# A nanobody against a Halomonas M23 peptidase domain protein

Our target was a peptidase M23 domain-containing protein from Halomonas.

Target sequence: MLIQAREGMPVKAVHAGRVVFADWMRGFGNLLILDHGDQVMTLHAHLQQFHVEVGQAVSGGDTIGTVGTSGGHESSALYFEVRRNGDPIDPQAWIARR

Starting nanobody, numbered sequentially along its chain: QVQLVESGGRLVQTGGSLRLSCAASGDSFTINTMGWFRQAPGKEREFVAAITWIRGRTYYADSVAGRFTISRDNAKNTVALQMNSLKPEDTAIYYCAALVMDDGGRITLYWGQGTQVTVSS

This is the structural model for those sequences.
């Protein structure tokens, strides 16, 4: 899911979780992955900067990074994905249920 | 598919040391990060330590910093956790976790079945 935003805009955690990945990855650019328990993860790709590091716990609403264009030359946007048991699920359905 | 197999959990006395190991196996995968979590009875699973695969950067929970050391062997696709100065509050099931990318670029977080560590007084 692509969310339009200006480069440098804060990216916030949608739910409490823990950082399990915060580094560059081919195809994703700067990629941040949160583990939320209950076999749910959120992925945040093409970031400009990370504001958290692996192992750090976060609360819902915490700034975890900034929007960027890493891994592409298109207009800035956040790539956001929710996975349950490794399978992508509808992010809006998961967010609405919390 | 990637499988994680932990080993090394056992009963040890307070102040003792223990080394856990975890091996990743499977077909056509790239490890990005491996690490350890633990879960004590009646508590939520908590982060213990992690190491990034290419750069080798290490991260530790405050509760274990200075006592535990994570390391990796890239050739064997293994991660180890050296646990020193063990305390009763370190008693838990220790789970290996790996963030892995496959040839299609799919990213999956794999978990092991866990290995029991018990620290007696």
């Amino acid at each position: 899911m692509l969310i339009q935003a200006r480069e440098g805009m804060p990216v916030k955690a949608v739910h409490a979780g823990r950082v399990v990945f915060a580094d560059w990855m081919r195809g994703f650019g700067n990629l941040l992955i949160l583990d939320h328990g209950d076999q749910v993860m959120t992925l945040h790709a093409h970031l400009q900067q990370f504001h958290v590091e692996v192992g750090q716990a976060v609360s819902g609403g915490d700034t975890i990074g900034t929007v960027g264009t890493s891994g592409g030359h298109e207009s800035s946007a956040l790539y956001f994905e929710v996975r349950r048991n490794g399978d992508p699920i509808d992010p809006q359905a998961w967010i609405a249920r919390r | 598919q990637v499988q994680l197999v932990e080993s090394g959990g056992r009963l040890v006395q307070t102040g003792g040391s223990l080394r856990l190991s975890c091996a990743a196996s499977g077909d056509s995968f790239t490890i990005n990060t491996m690490g350890w979590f633990r879960q004590a009875p009646g508590k939520e699973r908590e982060f213990v330590a992690a190491i990034t695969w290419i750069r080798g950067r290490t991260y530790y929970a405050d509760s274990v910093a200075g006592r535990f050391t994570i390391s990796r062997d890239n050739a064997k696709n293994t991660v180890a956790l050296q646990m020193n100065s063990l305390k009763p509050e370190d008693t838990a099931i220790y789970y290996c976790a790996a963030l892995v990318m496959d040839d299609g670029g799919r990213i999956t977080l794999y978990w092991g079945q866990g290995t029991q560590v018990t620290v007696s007084s």

Every structure and binding effect here came from computational prediction, with no laboratory testing.

## p.Leu109Tyr

We began in the nanobody's CDR3 loop, where Leu109, resting against target Asp35, became tyrosine. Think of this as a predicted downgrade to binding, so the starting design remained the current lead. The ring met target Val20 and Met41 instead, while binder Asn32 lost touch with target Phe21. The bulkier side chain may have nudged the interface out of place.

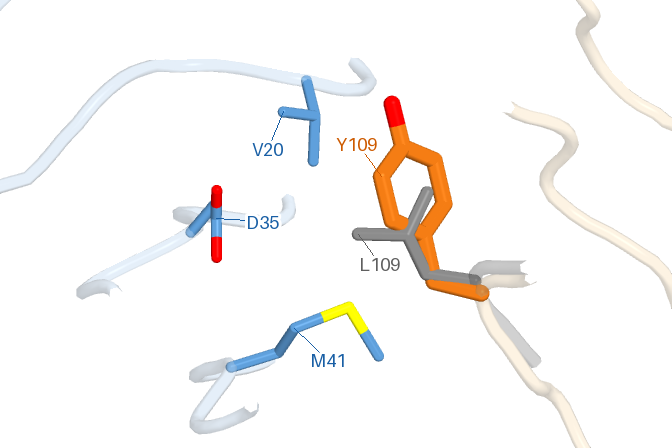
Here is p.Leu109Tyr with target Val20, Asp35 and Met41, with the old side chain gray, the new one orange and target residues blue. Dashes in these pictures mark polar contacts in a single prediction; only those that persist from model to model count as bonds in the text.

## p.Asn32Leu

In CDR1, Asn32 lay against target Phe21 and Met25. Substituting leucine was strongly favorable for predicted binding, and this became the current lead. Leucine kept the same partners, and binder Thr33 gained a hydrogen bond to the target's Val20 backbone, though binder Met101 left target Met25. Greasy neighbors like these probably suited a hydrocarbon better than an amide, which gives up water when buried.

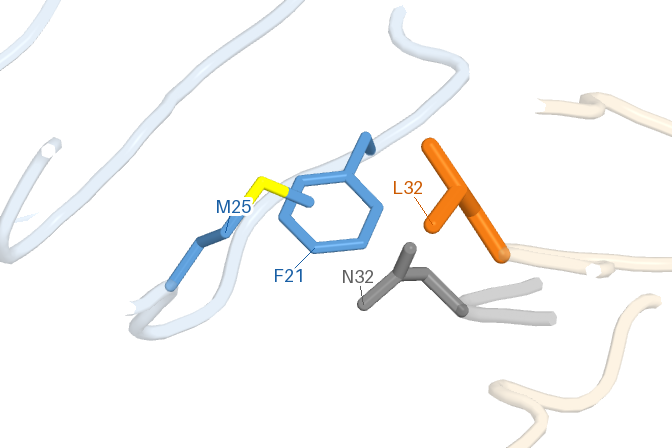
p.Asn32Leu beside target Phe21 and Met25.

## p.Arg57Gln

Next, CDR2's Arg57, which only grazed target Asp23, became glutamine. The modelled hold on the target was neither tighter nor looser, and the current lead stayed. Glutamine found no lasting partner, suggesting that the arginine contributed little at this stage.

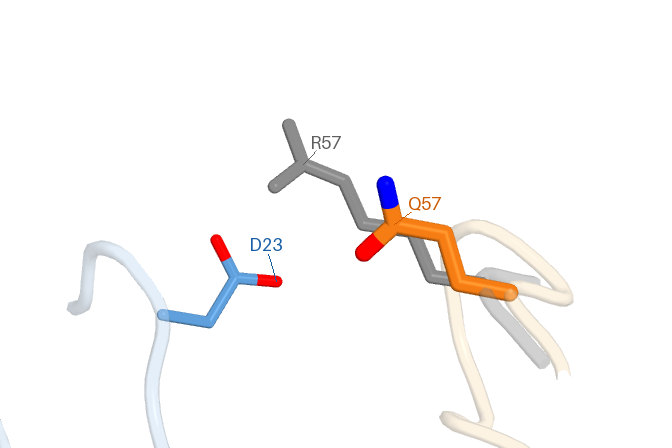
p.Arg57Gln near target Asp23.

## p.Leu32Met, p.Tyr59Phe and p.Leu99Met

This step changed Leu32, against target Phe21 and Met25; CDR2's Tyr59, against target Glu53 and Val54; and CDR3's Leu99, against target Val20, Phe21 and Met41. Think of the trio as a large predicted downgrade, and it was dropped.

Positions 32 and 59 kept their partners, but Met99 traded target Phe21 and Met41 for Ile33. Binder Thr33 lost its hydrogen bond, while binder Thr52 gained one to target Asp23. Flexible methionines may have fitted less snugly, though we cannot blame any single substitution.

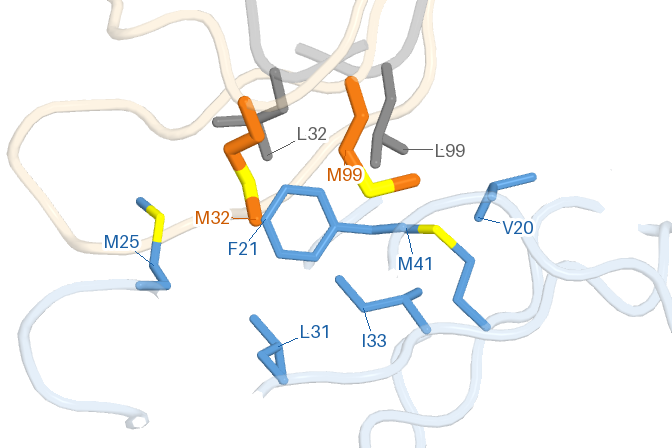
p.Leu99Met and p.Leu32Met among target Val20, Phe21, Met25, Ile33 and Met41.

## p.Arg55Lys

Arg55 in CDR2 formed a salt bridge with target Asp23. Substituting lysine was neutral for predicted binding and was not kept. Lysine preserved the bridge and lay against the aspartate, so either positive side chain apparently served.

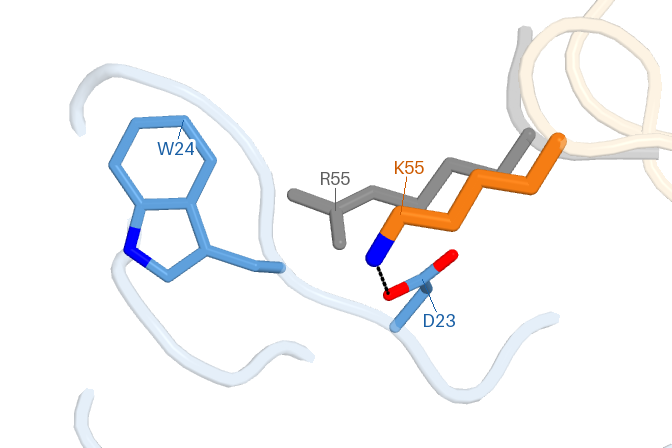
p.Arg55Lys beside target Asp23 and Trp24.

## p.Leu99Phe

Now Leu99, nestled among target Val20, Phe21 and Met41, alone became phenylalanine. The predicted hold was far looser, and leucine stayed. The variant could not be placed reliably on the target, so we had no contacts to read. Phenylalanine is hydrophobic too, which suggests that size or shape was the trouble.

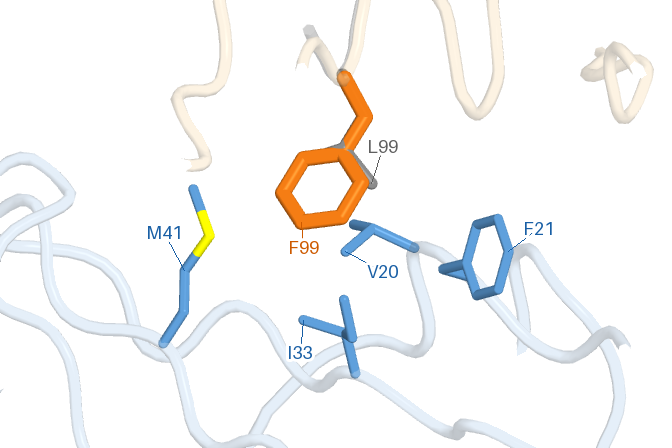
p.Leu99Phe with target Val20, Phe21, Ile33 and Met41.

## p.Leu99His and p.Arg106Met

Here Leu99, in that same hydrophobic patch, became histidine, and CDR3's Arg106 became methionine. The arginine had gripped a target loop, hydrogen bonding to the Asn85 backbone, touching Gly86 and forming a salt bridge with Asp87. Think of this pair as a severe predicted downgrade, also discarded. No trustworthy binding arrangement emerged. A polar ring in a greasy site or the missing charge could each have contributed.

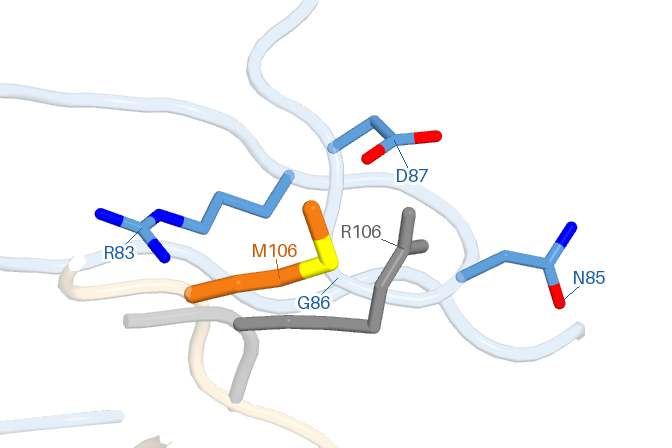
p.Arg106Met with target Arg83, Asn85, Gly86 and Asp87.

## p.Thr52Tyr, p.Arg106Leu and p.Ile107Phe

Before this step, CDR2's Thr52 brushed target Asp23, Arg106 held the target's Asn85 to Asp87 loop, and CDR3's Ile107 sat against target Ile33 and Met41. Replacing them with tyrosine, leucine and phenylalanine was strongly unfavorable for predicted binding, and the current lead stood.

Yet look at the contacts. Tyr52 spread across target Phe21, Ala22, Asp23 and Val54, hydrogen bonding to the Ala22 backbone. Phe107 reached target Met25, Phe28, Ile33, Leu43 and Arg83, while Leu106 retained only target Gly86. Crowding or the lost polar bonds may have outweighed the added surface.

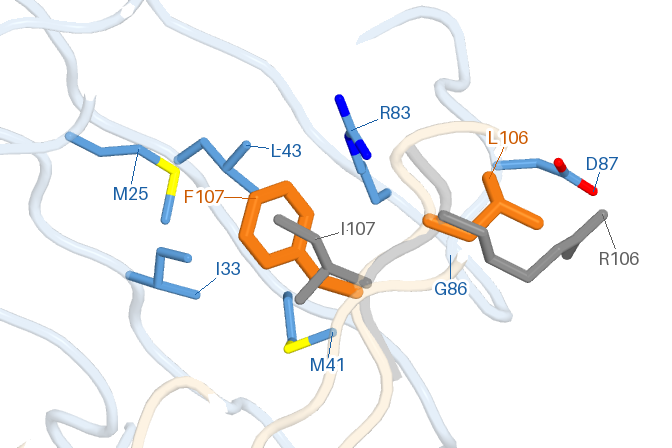
p.Ile107Phe and p.Arg106Leu among target Met25, Ile33, Met41, Leu43, Arg83, Gly86 and Asp87.

## p.Ile107Thr

Then Ile107 alone, still against target Ile33 and Met41, became threonine. The computed grip was much looser, so isoleucine remained. Threonine hydrogen bonded to target Arg83 but lost both hydrophobic partners. The new bond apparently could not repay that loss.

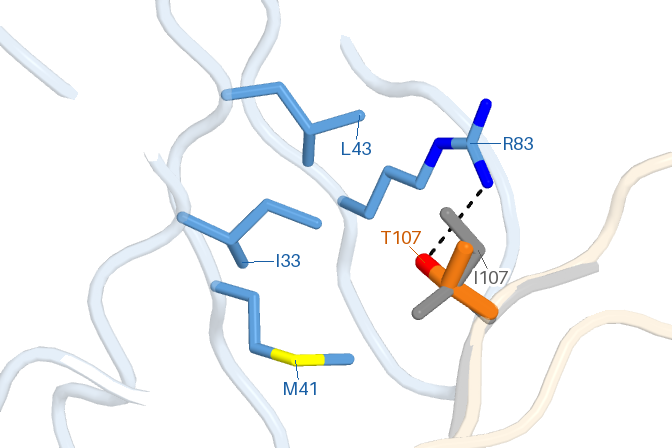
p.Ile107Thr with target Ile33, Met41, Leu43 and Arg83.

## p.Leu32Ile, p.Thr33Ser and p.Thr108Ile

Leu32 touched target Phe21 and Met25, Thr33 bonded to the target's Val20 backbone, and CDR3's Thr108 skimmed target Met41 and Gly86. Think of their replacement by isoleucine, serine and isoleucine as neutral for predicted binding, with nothing carried forward.

Ile32 kept its partners, Ser33 lost the hydrogen bond, and Ile108 remained peripheral. Elsewhere, binder Phe47 gained target Val54, while binder Tyr59, Leu99 and Arg106 each gave up some contact. Gains and losses may have cancelled.

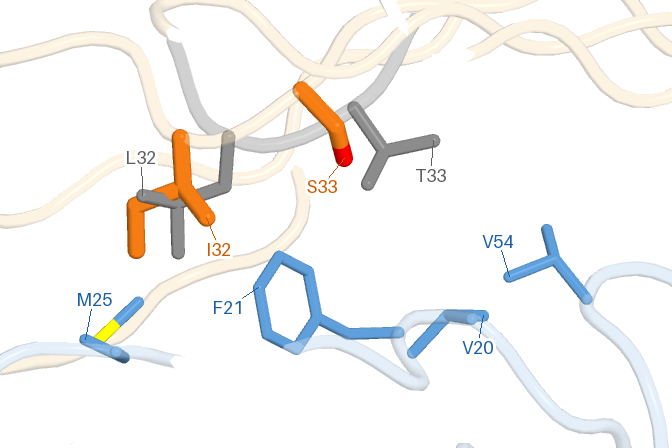
p.Leu32Ile and p.Thr33Ser with target Val20, Phe21, Met25 and Val54.

## p.Arg55Gly and p.Tyr59Arg

Arg55, paired with target Asp23, became glycine, and Tyr59, lying over target Glu53 and Val54, became arginine. This was unfavorable for predicted binding and was set aside. Arg59 made a salt bridge with Glu53 but left Val54, Gly55 of the binder held nothing, and binder Thr33 lost its hydrogen bond. The new charge pair seemingly could not cover those combined losses.

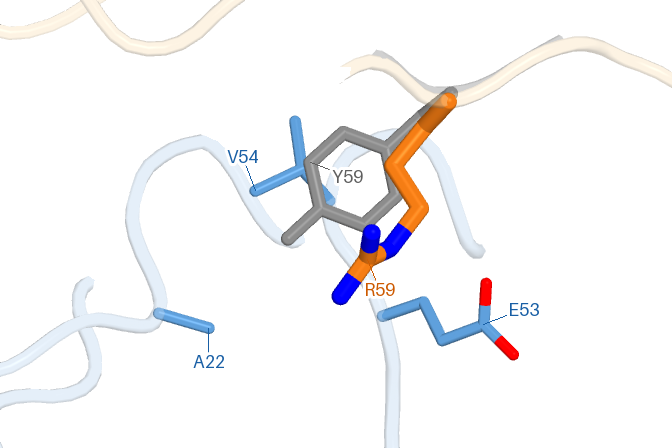
p.Tyr59Arg beside target Ala22, Glu53 and Val54.

## p.Ile54Arg and p.Thr108Ile

CDR2's Ile54, with no consistent target partner, became arginine, and Thr108, at the edge of target Met41 and Gly86, became isoleucine. The predicted hold was tighter, and both substitutions entered the current lead.

Arg54 only brushed target Trp24, Ile108 stayed marginal, and the binder's framework Phe47 gained target Arg18. These light contacts did not really explain the gain, and neither substitution was tested alone.

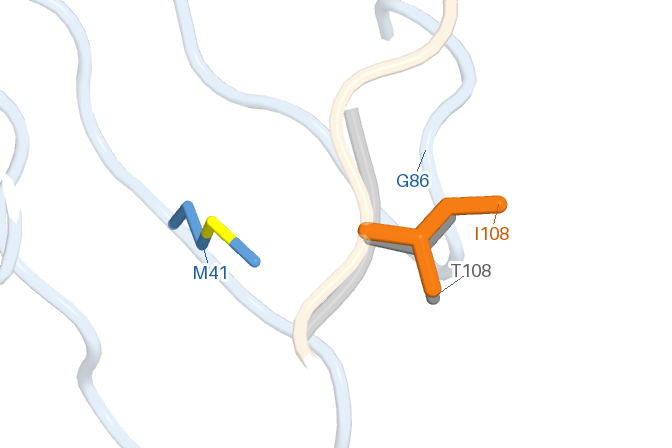
p.Thr108Ile near target Met41 and Gly86.

## p.Thr33Gly and p.Ile108Thr

Next, Thr33, bonded to the target's Val20 backbone, became glycine, while Ile108, skimming target Met41 and Gly86, reverted to threonine. Think of this as a predicted downgrade, leaving the current lead intact. Gly33 lost contact with the target, and Thr108 had the same faint contacts as isoleucine. A more flexible CDR1, the reversion or both might have been responsible.

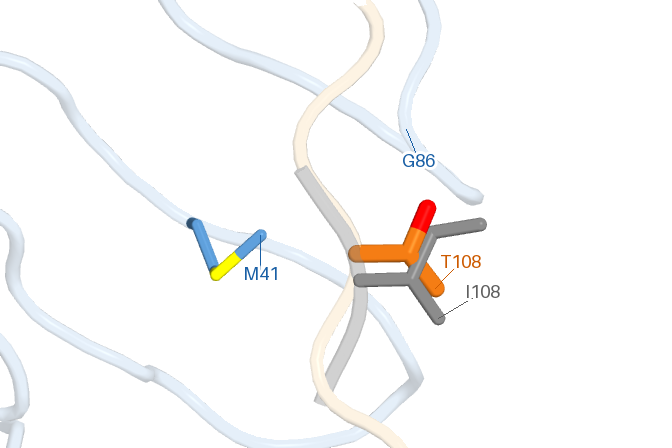
p.Ile108Thr near target Met41 and Gly86.

## p.Ile108Asp and p.Leu109Gly

Ile108, on the fringe of target Met41 and Gly86, became aspartate, and Leu109, against target Asp35, became glycine. The pair was highly unfavorable for predicted binding and was rejected. Asp108 settled against target Gly86, while Gly109 merely skimmed target Met41. Stripping out hydrophobic bulk may have destabilized CDR3, and a negative charge may have sat poorly near target Asp87.

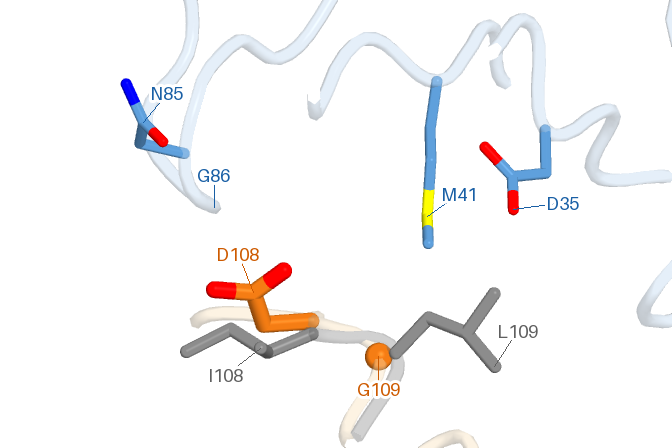
p.Ile108Asp and p.Leu109Gly with target Asp35, Met41, Asn85 and Gly86.

## p.Thr33Asn

Thr33, with its hydrogen bond to the target's Val20 backbone, now became asparagine. The modelled hold was essentially unchanged, and so was the current lead. Asparagine made the same backbone contact, so an amide could apparently stand in for the hydroxyl.

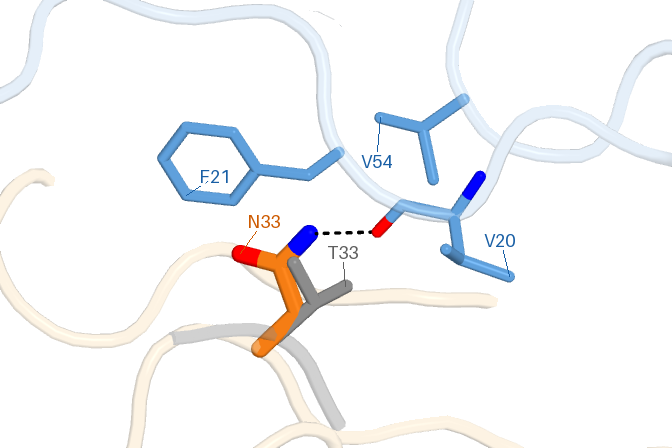
p.Thr33Asn beside target Val20, Phe21 and Val54.

## p.Leu32Ile, p.Arg54Lys and p.Val100Thr

This step replaced Leu32, against target Phe21 and Met25; Arg54, grazing target Trp24; and CDR3's Val100, which had no regular partner. Think of the combination as a downgrade to predicted binding, and it went no further.

Ile32 kept its neighbors, while Lys54 and Thr100 made no persistent contact. Binder Thr33 lost its hydrogen bond, and binder Tyr59 left target Glu53. Since isoleucine at 32 had appeared in a neutral step, we cannot simply blame it.

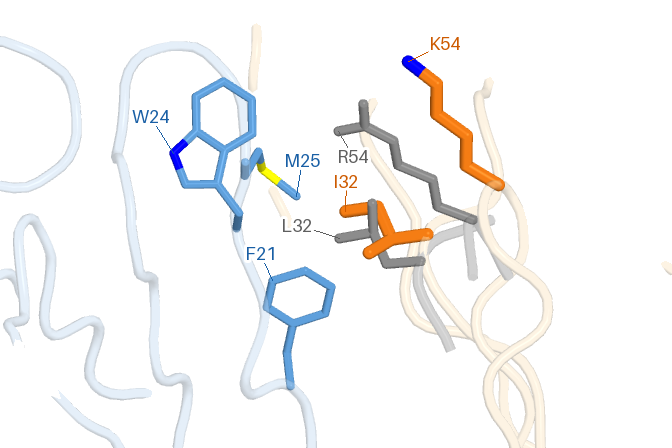
p.Leu32Ile and p.Arg54Lys with target Phe21, Trp24 and Met25.

## p.Gly105Gln and p.Arg106Leu

In CDR3, Gly105 hydrogen bonded through its backbone to target Arg83, and Arg106 engaged target Asn85, Gly86 and Asp87. Substituting glutamine and leucine was strongly unfavorable for predicted binding, so both originals stayed. The complex was too uncertain to interpret. Glycine may have allowed a backbone turn that glutamine resisted, and leucine could not supply arginine's polar bonds.

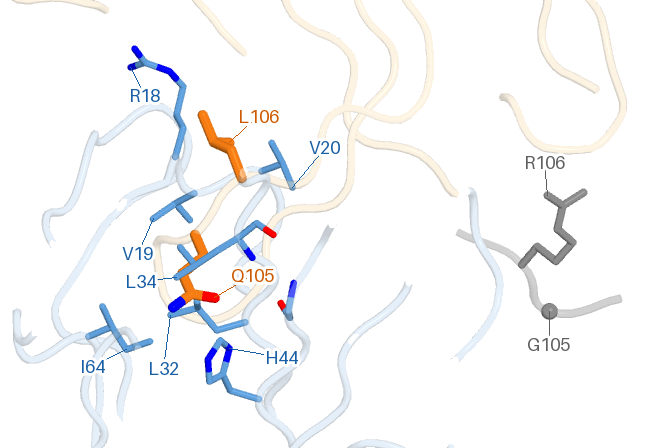
p.Arg106Leu and p.Gly105Gln overlaid on the earlier design's pose, with target residues including Arg18, Val19, Val20, Leu32 and Leu34.

## p.Leu99Arg

Leu99, among target Val20, Phe21 and Met41, became arginine. The predicted grip was far looser, and leucine was retained. Again, no dependable placement emerged. A long, charged side chain probably mismatched this compact, nonpolar site.

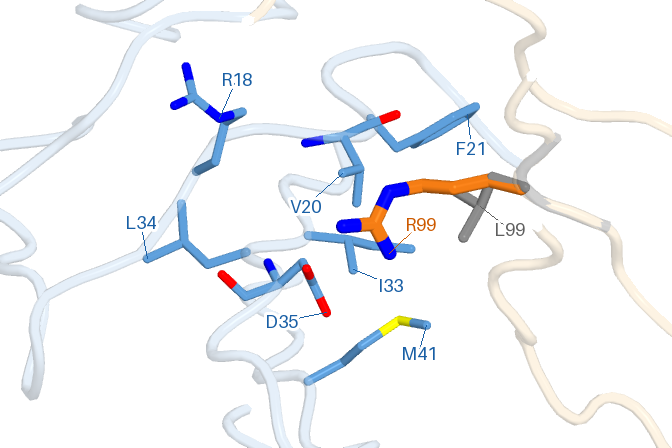
p.Leu99Arg overlaid on the earlier design's pose, with target residues including Val20, Phe21, Ile33 and Met41.

## p.Thr33Asn, p.Thr52Ser and p.Arg55Ile

Thr33 bonded to the target's Val20 backbone, Thr52 now brushed target Val54, and Arg55 by this point only grazed target Asp23. Think of their replacement by asparagine, serine and isoleucine as a predicted upgrade, and all were carried forward.

Asn33 kept the hydrogen bond, Ser52 had no stable contact, and Ile55 stayed at the edge of Asp23. Binder Phe47 and Leu109 lost target Arg18 and Asp35, respectively. In this design, binder Arg54 formed a salt bridge with target Asp23, and binder Arg57 with target Glu53. With p.Thr33Asn neutral alone, a resettled CDR2 was a plausible but unproven explanation.

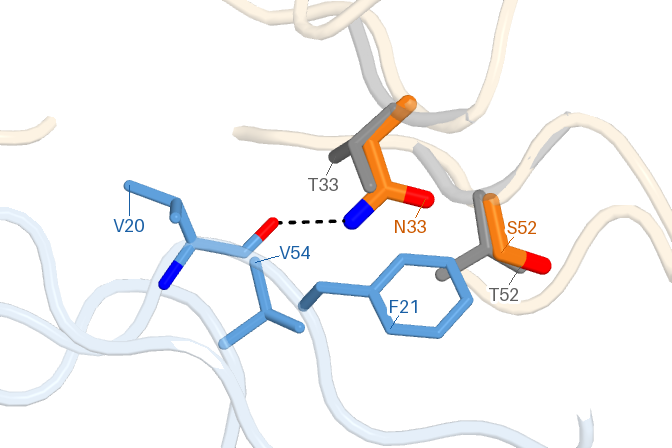
p.Thr33Asn and p.Thr52Ser with target Val20, Phe21 and Val54.

## The design and its interface

That step gave the best design overall, carrying p.Asn32Leu, p.Thr33Asn, p.Thr52Ser, p.Ile54Arg, p.Arg55Ile and p.Thr108Ile. Its predicted binding far exceeded the starting nanobody's, with a confidently modelled interface.

Final sequence: QVQLVESGGRLVQTGGSLRLSCAASGDSFTILNMGWFRQAPGKEREFVAAISWRIGRTYYADSVAGRFTISRDNAKNTVALQMNSLKPEDTAIYYCAALVMDDGGRIILYWGQGTQVTVSS

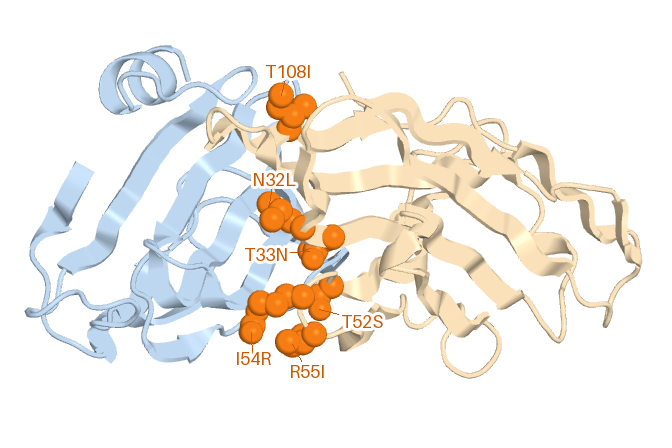
The final complex, with the target pale blue, the binder pale orange and side chains that differ from the start as orange spheres.

So what did this target want? Above all, the predictions favored medium-sized, branched hydrophobic side chains on its strands: binder Leu32 against target Phe21 and Met25, Leu99 against target Val20, Phe21 and Met41, and Ile107 against target Ile33.

Around that core, they favored threonine or asparagine at binder position 33 for the target's Val20 backbone, and a positive CDR2 residue within reach of target Asp23. They also favored keeping binder Tyr59 over target Glu53 and Val54, and binder Gly105 and Arg106 by target Arg83 and Gly86, although these were only changed in combinations. The binder's framework Phe37 and Phe47, never varied, rested against target Arg18 and Gly55.

The predictions argued against a ring or positive charge at binder position 99, a small polar residue at 107, and tyrosine at 109. Extra contacts were no guarantee of better predicted binding when they came at the expense of the existing fit.